Mutating a nanobody against a heavy metal transport/detoxification protein

The target is a heavy metal transport/detoxification protein from Betaproteobacteria, possibly a single domain of it: MEHTFQVHGMTCGHCEMAIKKAVLRLDTQAQVQIDRSHDTVVVQTEQARETVAHVIAEEGYVVA

The starting binder is a nanobody, numbered sequentially along its chain: QVQLVESGGGLVQAGGSLRLSCAASGSDSGLMNRGWYRQAPGKQRDFLAVIFRKGSQVYADSVKGRFTISRDNAKNTAYLQMNSLKVEDTAVYYCAAWSAYDYSYDYWGQGTQVTVSS

In silico complex, binder last:
């Protein structure tokens, strides 16, 4: 499944690593693509959209 | 350095229950997120549950409703209550801990075997 998120607050380079690690902790086979210029995170995973949104939000980002 | 020690694994009949424990020691280990994972032979390590430092919990869909993560901060210990066990739950179960601030490294226990017989 593919989930697309609007993620605000990704203002630095290590933000991508933090989000990728948070998602990979849920699913080691997840694919994560991050476009900070458009505030977009795309995740391919079998995990539910709400689950992924929760772990990204726990990193301190606003997730829509 | 943080050390994690799992306990509570063993043999259990399908439909049964088991509670795993993960005692942590080391500096700042009480401030970390705590997670449970499992690995069956020939498979990747699978996420099961996390309890975040601030108390929120997340579960994999495959175990939601059957497994419950909790923590006792006074004992610096995380737990995984496993109910309605199935043969498919047979695996080595690992606990993990990682910083709420810096995700440069994660800490892992050595694992405890859980075997569910039919």
């Amino acid at each position: 499944m593919e989930h697309t998120f609007q993620v605000h607050g990704m203002t630095c380079g290590h933000c991508e690593m933090a989000i990728k690690k948070a998602v990979l902790r849920l699913d080691t086979q997840a694919q994560v693509q991050i476009d900070r210029s458009h505030d977009t995170v795309v995740v391919q995973t079998e995990q539910a959209r709400e689950t992924v949104a929760h772990v990204i939000a726990e990193e301190g980002y606003v997730v829509a | 350095q943080v050390q994690l020690v799992e306990s509570g694994g063993g043999l259990v009949q399908a439909g049964g229950s088991l509670r795993l424990s993960c005692a942590a020691s080391g500096s700042d280990s009480g401030l970390m997120n705590r997670g449970w994972y499992r690995q069956a032979p020939g498979k990747q390590r699978d996420f099961l549950a996390v309890i975040f430092r601030k108390g929120s919990q997340v579960y994999a869909d495959s175990v939601k409703g059957r497994f419950t993560i909790s923590r006792d901060n006074a004992k610096n210990t995380a737990y995984l209550q496993m109910n309605s066990l199935k043969v498919e739950d047979t695996a080595v179960y690992y606990c993990a801990a990682w910083s709420a601030y810096d995700y440069s490294y994660d800490y892992w226990g050595q694992g405890t075997q859980v075997t569910v017989s039919s």

All structures and changes in binding described here are computed predictions, and none has been checked by measurement.

Problem 1. In which direction does predicted affinity move with the binder mutation F52N?

Solution. Sharply downward. In the starting binder, F52 of CDR2 rests against V55 and E58 on a target helix. With asparagine there, no reliable complex is predicted. A small polar amide probably cannot cover this surface as the phenyl ring does. The starting binder remains the parent sequence, the best so far and the basis for the next trial.

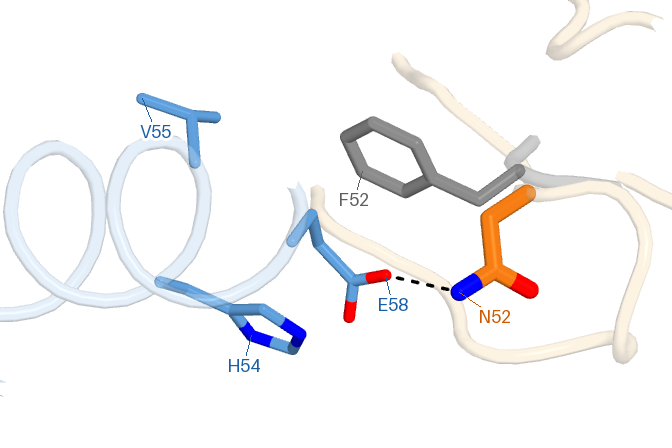
F52N beside target H54, V55 and E58, with the old side chain gray, the new one orange and target residues blue. Dashes in these pictures mark polar contacts in a single prediction; the discussion ignores those that don't recur across predictions.

Problem 2. True or false: A100R/D102Y would boost the binder's predicted affinity.

Solution. True, it goes up. Neither original CDR3 residue holds a lasting contact. Now R100 lies along target E59 and hydrogen bonds to its backbone, while Y102 covers target H14, M17 and A18. Binder Y103 gives up target A18 and its backbone hydrogen bond to target K21, which now bonds to the backbones of binder Y102 and S104. The broader coverage plausibly helps, though neither mutation can be credited alone. Both enter the parent sequence.

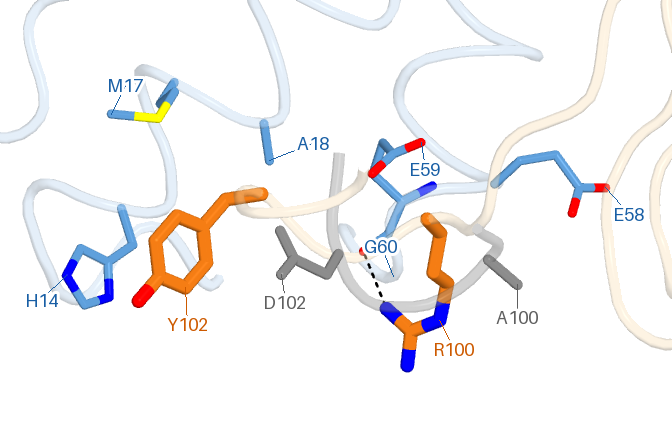
A100R/D102Y near target H14, M17, A18 and E59, with the old binder laid onto the new pose.

Problem 3. Is the modelled interaction likely to be reinforced by W98L/Y102A?

Solution. No, likely undermined. In CDR3, L98 still meets target R25, and A102 retains target M17, A18 and the backbone bond to K21 but no longer reaches H14. New hydrogen bonds from binder Q44, S99 and Y101 do not compensate. Replacing aromatic rings with smaller groups probably buries less surface, although the cost cannot be divided between the positions. The parent sequence stays.

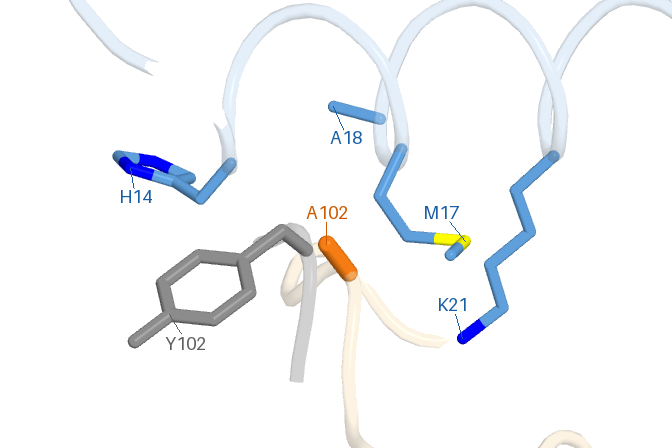
Y102A with target H14, M17, A18 and K21.

Problem 4. How does F52L/Y102R affect the binder's predicted recognition of the target?

Solution. Recognition suffers badly, and no dependable binding pose emerges. The binder loses both the CDR2 ring against target V55 and E58 and the CDR3 ring against target H14, M17 and A18. Leucine may be a poor substitute for a flat ring, and arginine may suit that largely nonpolar patch badly, but either could be responsible. Neither is kept.

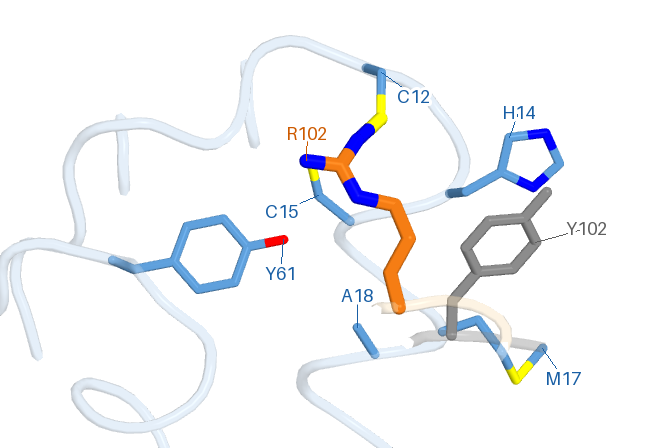
Y102R among target residues including H14, M17 and A18.

Problem 5. Which way is affinity expected to move with F52V/Y102D?

Solution. Far downward, again without a trustworthy pose. The same rings give way to a short branched side chain and an acid. The starting binder forms a modelled complex with D102, which casts suspicion on F52V, but this trial does not isolate it. The parent sequence is unchanged.

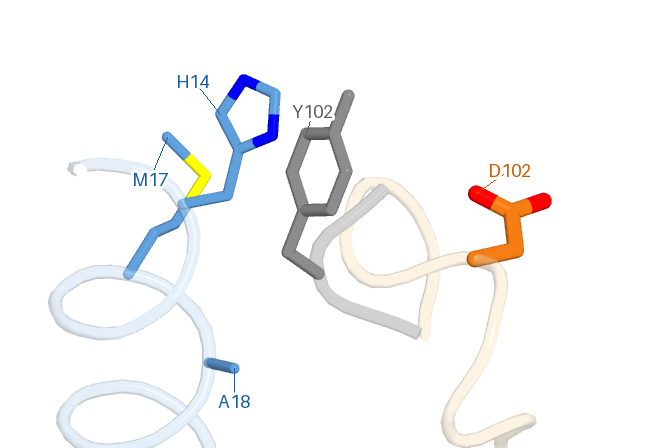
Y102D near target H14, M17 and A18, with the variant laid onto the earlier design's pose.

Problem 6. True or false: S56T would raise predicted affinity.

Solution. False; it goes down. S56 in CDR2 hydrogen bonds to target H54 and E58. Threonine keeps the bond to E58 but loses H54, and the variant falls behind despite a new bond from binder Q44 to target Q29. The added methyl may stop the hydroxyl from sitting where it can serve both partners. Serine stays.

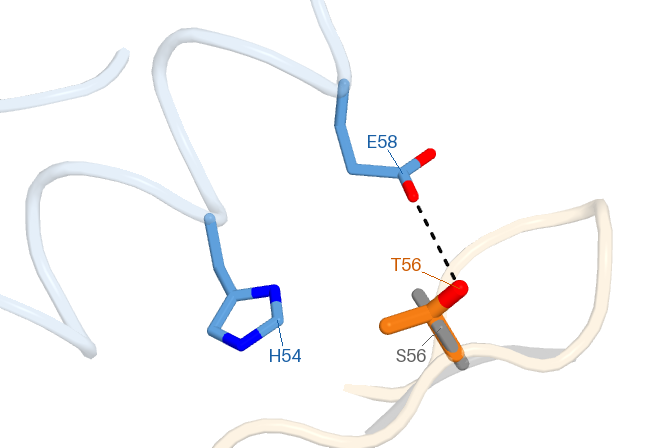
S56T with target H54 and E58.

Problem 7. Is Q57N likely to strengthen the modelled interaction?

Solution. No, it is likely left as is. Either amide at this CDR2 position only grazes target H54, so shortening the side chain probably has little to disturb. Binder F52 picks up contact with target H54, with no evident benefit. The parent sequence keeps Q57.

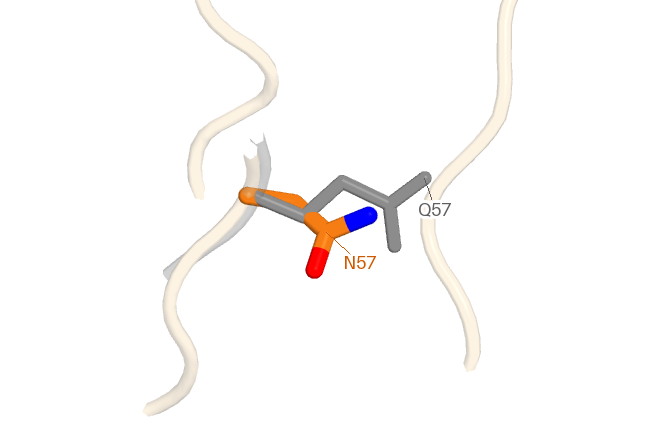
Q57N, with no target residue near enough to be drawn.

Problem 8. What does Y101G do to predicted recognition of the target?

Solution. Recognition improves. Y101 in CDR3 has no persistent target contact, whereas G101 hydrogen bonds through its backbone to target E59. Nearby, binder Y103 comes to rest against target H14, and binder S104 gains a hydrogen bond to target R25. Glycine's small size and backbone freedom probably let the loop settle more closely. Y101G joins the parent sequence.

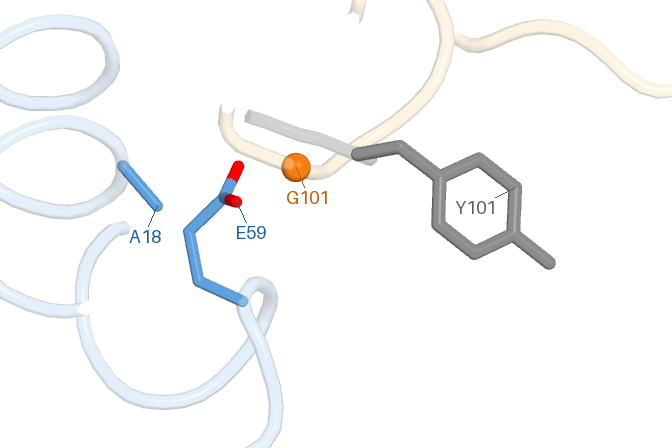
Y101G with target A18 and E59.

Problem 9. In which direction does computed affinity move with G101S?

Solution. Downward. Serine preserves the backbone hydrogen bond to target E59, so the contacts do not explain the decline. Even a small side chain may crowd this spot or restrict a loop shape that glycine allows. G101 is retained.

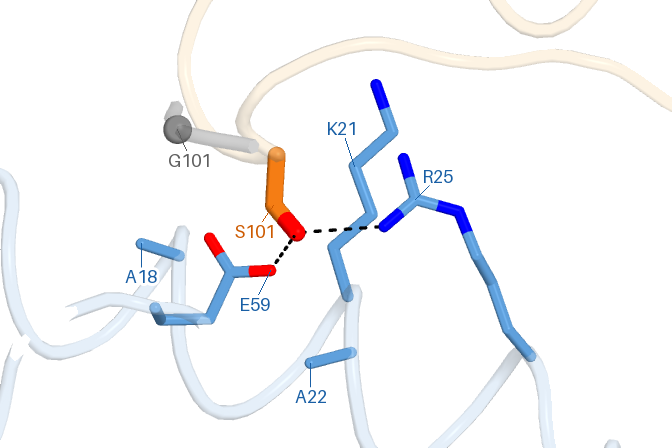
G101S amid target A18, K21, A22, R25 and E59.

Problem 10. True or false: S56H/G101D is expected to boost affinity.

Solution. False; predicted affinity drops steeply. In CDR2, H56 bonds to target H54 but not to E58. In CDR3, D101 loses the backbone bond to target E59 and finds no stable replacement. Histidine may be too bulky for serine's bridging role, and aspartate may be repelled by the target glutamate, though their effects cannot be separated. Both are discarded.

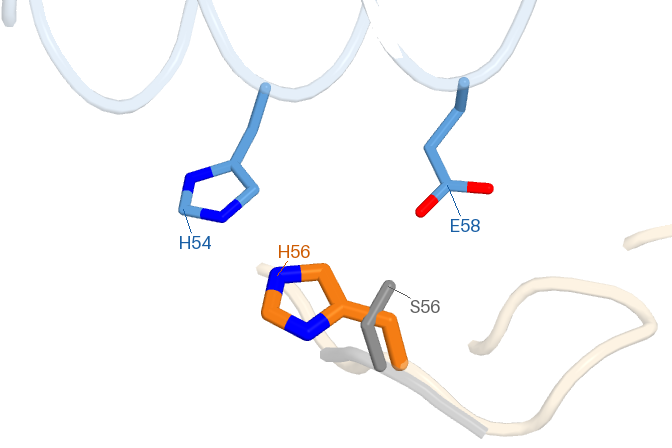
S56H with target H54 and E58.

Problem 11. Is the predicted interaction likely to be reinforced by V58S?

Solution. Yes, likely reinforced. Binder V58 in CDR2 leans against target T51 and H54. Serine exchanges that contact for a hydrogen bond to H54. Both target residues are polar, so a compact hydroxyl plausibly suits them better than valine's methyl groups. V58S is carried into the parent sequence.

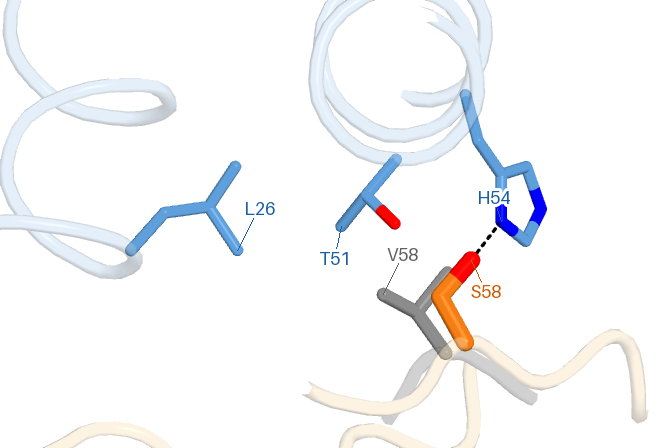
V58S with target L26, T51 and H54.

Problem 12. How is S58N expected to affect recognition of the target?

Solution. Predicted recognition suffers. Binder N58 keeps a hydrogen bond to target H54 and also touches and bonds to target T51, yet binder Y102 loses contact with target A18. The local contacts alone do not account for the result; the larger amide may nudge the whole binder out of position. S58 stays.

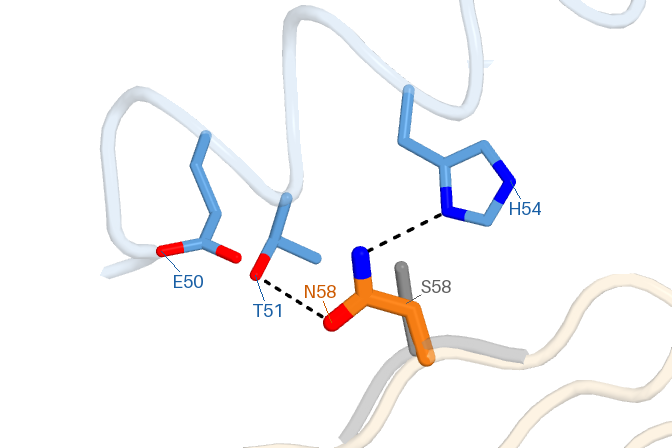
S58N with target E50, T51 and H54.

Problem 13. Which way does predicted affinity move with Y102H?

Solution. Nowhere; it stays about level. Histidine at this CDR3 position still covers target H14, M17 and A18. It adds a hydrogen bond to H14, while the backbone bond to target K21 disappears. This suggests that a flat ring across the patch matters more than tyrosine specifically. With no clear gain, the parent sequence keeps Y102.

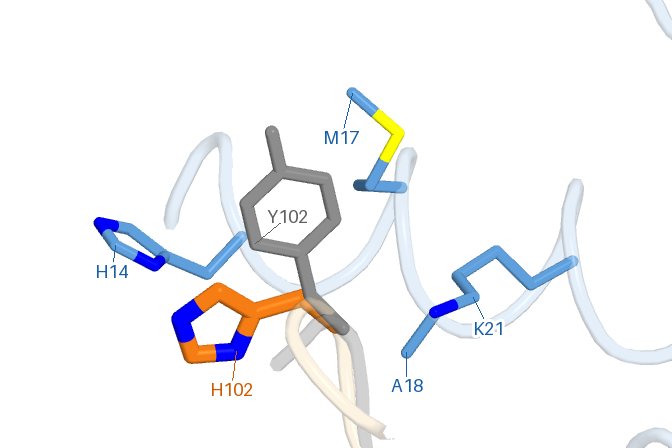
Y102H with target H14, M17, A18 and K21.

Problem 14. True or false: F52Q would increase computed affinity.

Solution. False; it decreases. Binder F52 now spans target H54, V55 and E58, and glutamine reaches H54 and E58 but misses V55. Binder S56 also loses its bond to target E58, and binder Q44 leaves target Q29. New contacts from binder N33, S56 and S58 do not make up the difference. As with F52N, the likely problem is losing a hydrophobic ring over the target valine, though longer glutamine preserves a pose. F52 remains.

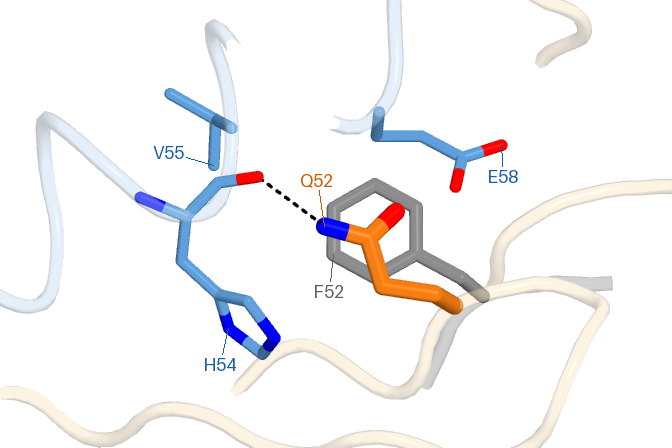
F52Q with target H54, V55 and E58.

Problem 15. Is W98F likely to reinforce the modelled interaction?

Solution. No, it is likely left much as it is. Both CDR3 rings lie against target R25, and neighbouring binder S99 gains a backbone hydrogen bond to that arginine. An aromatic face is a natural partner for arginine's flat, charged end, and phenylalanine seems sufficient. The parent sequence retains W98.

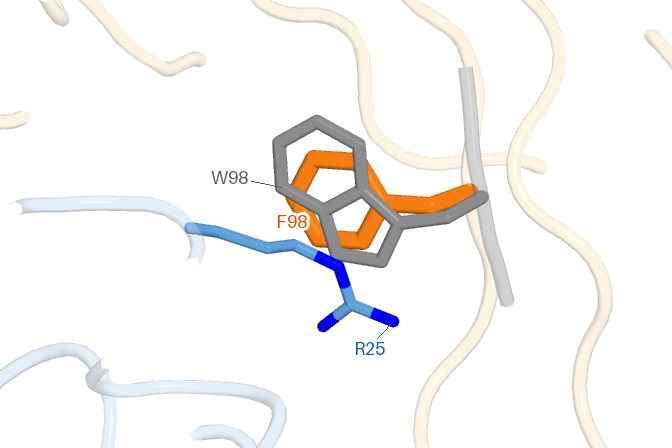
W98F with target R25.

Problem 16. What is the effect of S56T/S104A on predicted recognition?

Solution. Recognition suffers. In CDR2, T56 touches target H54 but no longer hydrogen bonds to it or to E58. In CDR3, A104 keeps the backbone bond to target K21 but lacks the hydroxyl that bonds to K21 and R25. New contacts from binder S58 and R100 do not offset this. Since S56T alone is unfavorable in trial 6, the cost of S104A is uncertain. Both serines stay.

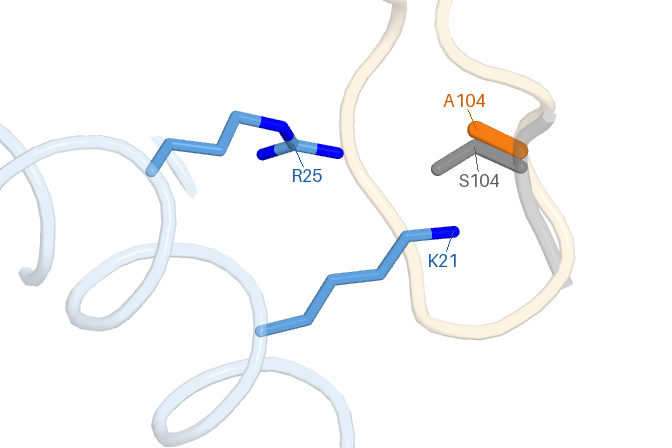
S104A with target K21 and R25.

Problem 17. In which direction is affinity predicted to move with S99D?

Solution. Neither; it holds roughly steady. An acid near target R25 could in principle form a salt bridge, but aspartate, like serine, only brushes it. This CDR3 side chain seems poorly placed to exploit the charge. The mutation is not adopted.

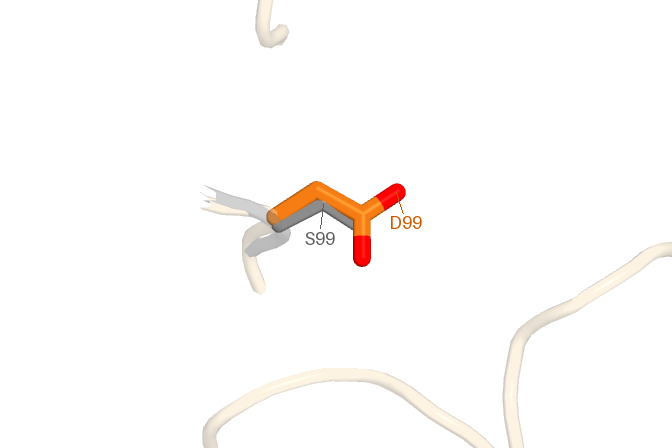
S99D, with no target residue close enough to be shown.

Problem 18. True or false: S58G would improve predicted affinity.

Solution. False; it falls a long way. Glycine at this CDR2 position loses the hydrogen bond to target H54 and scarcely reaches target T51. Binder S56 also loses its bond to H54, and binder Q44 leaves target Q29, while binder F47 gains contact with T51. The serine probably helps hold this whole stretch against the helix, and glycine may also loosen the backbone. S58 is kept.

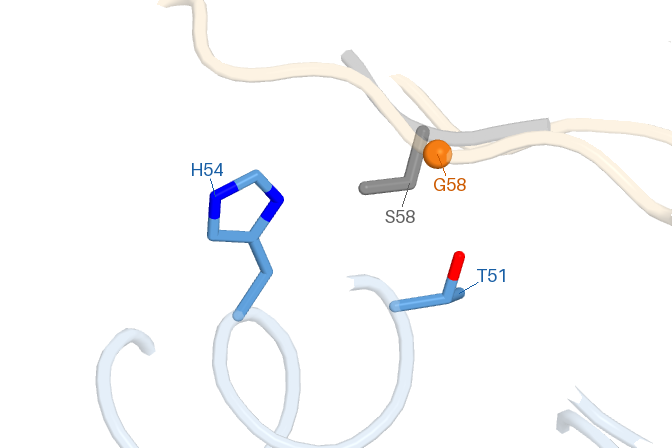
S58G with target T51 and H54.

The best design overall carries V58S/A100R/Y101G/D102Y and is predicted to bind far better than the starting nanobody: QVQLVESGGGLVQAGGSLRLSCAASGSDSGLMNRGWYRQAPGKQRDFLAVIFRKGSQSYADSVKGRFTISRDNAKNTAYLQMNSLKVEDTAVYYCAAWSRGYYSYDYWGQGTQVTVSS

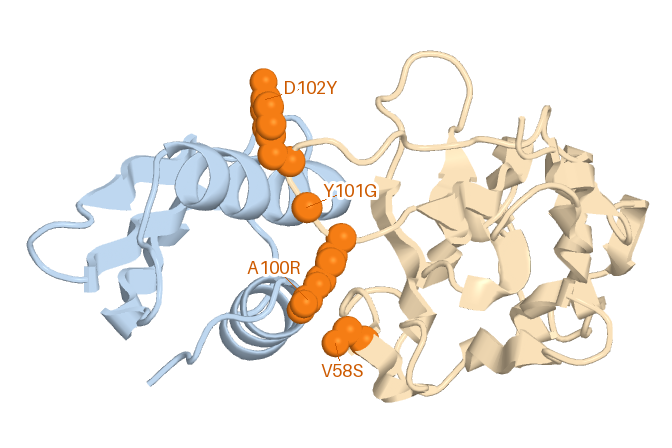
The final complex, with the target pale blue, the binder pale orange and the side chains that differ from the start as orange spheres.

Against the target helix bearing H54, V55 and E58, the predictions favor phenylalanine at binder position 52, flanked by small hydroxyls: S56 bonding to target H54 and E58, and S58 bonding to target H54. In CDR3 they favor glycine at 101, its backbone bonded to target E59, and a ring at 102, tyrosine or histidine, across target H14, M17 and A18. Binder R100 lies along target E59, though it is never tested alone.

Target R25 is met by an aromatic at binder position 98, where tryptophan and phenylalanine fare alike, and by binder S104, which also bonds to target K21. Other binder residues contribute contacts but are never varied: Y37 and the salt-bridging D106 at target R25, F47 at target L26, Q44 at target Q29 and Y103 at target H14.

The predictions argue against replacing the ring at binder position 52 with a polar amide, enlarging 56, adding a side chain at 101, or making 58 either bulkier than serine or as bare as glycine. The changes tried at 57 and 99, which hardly reach the target, make little predicted difference.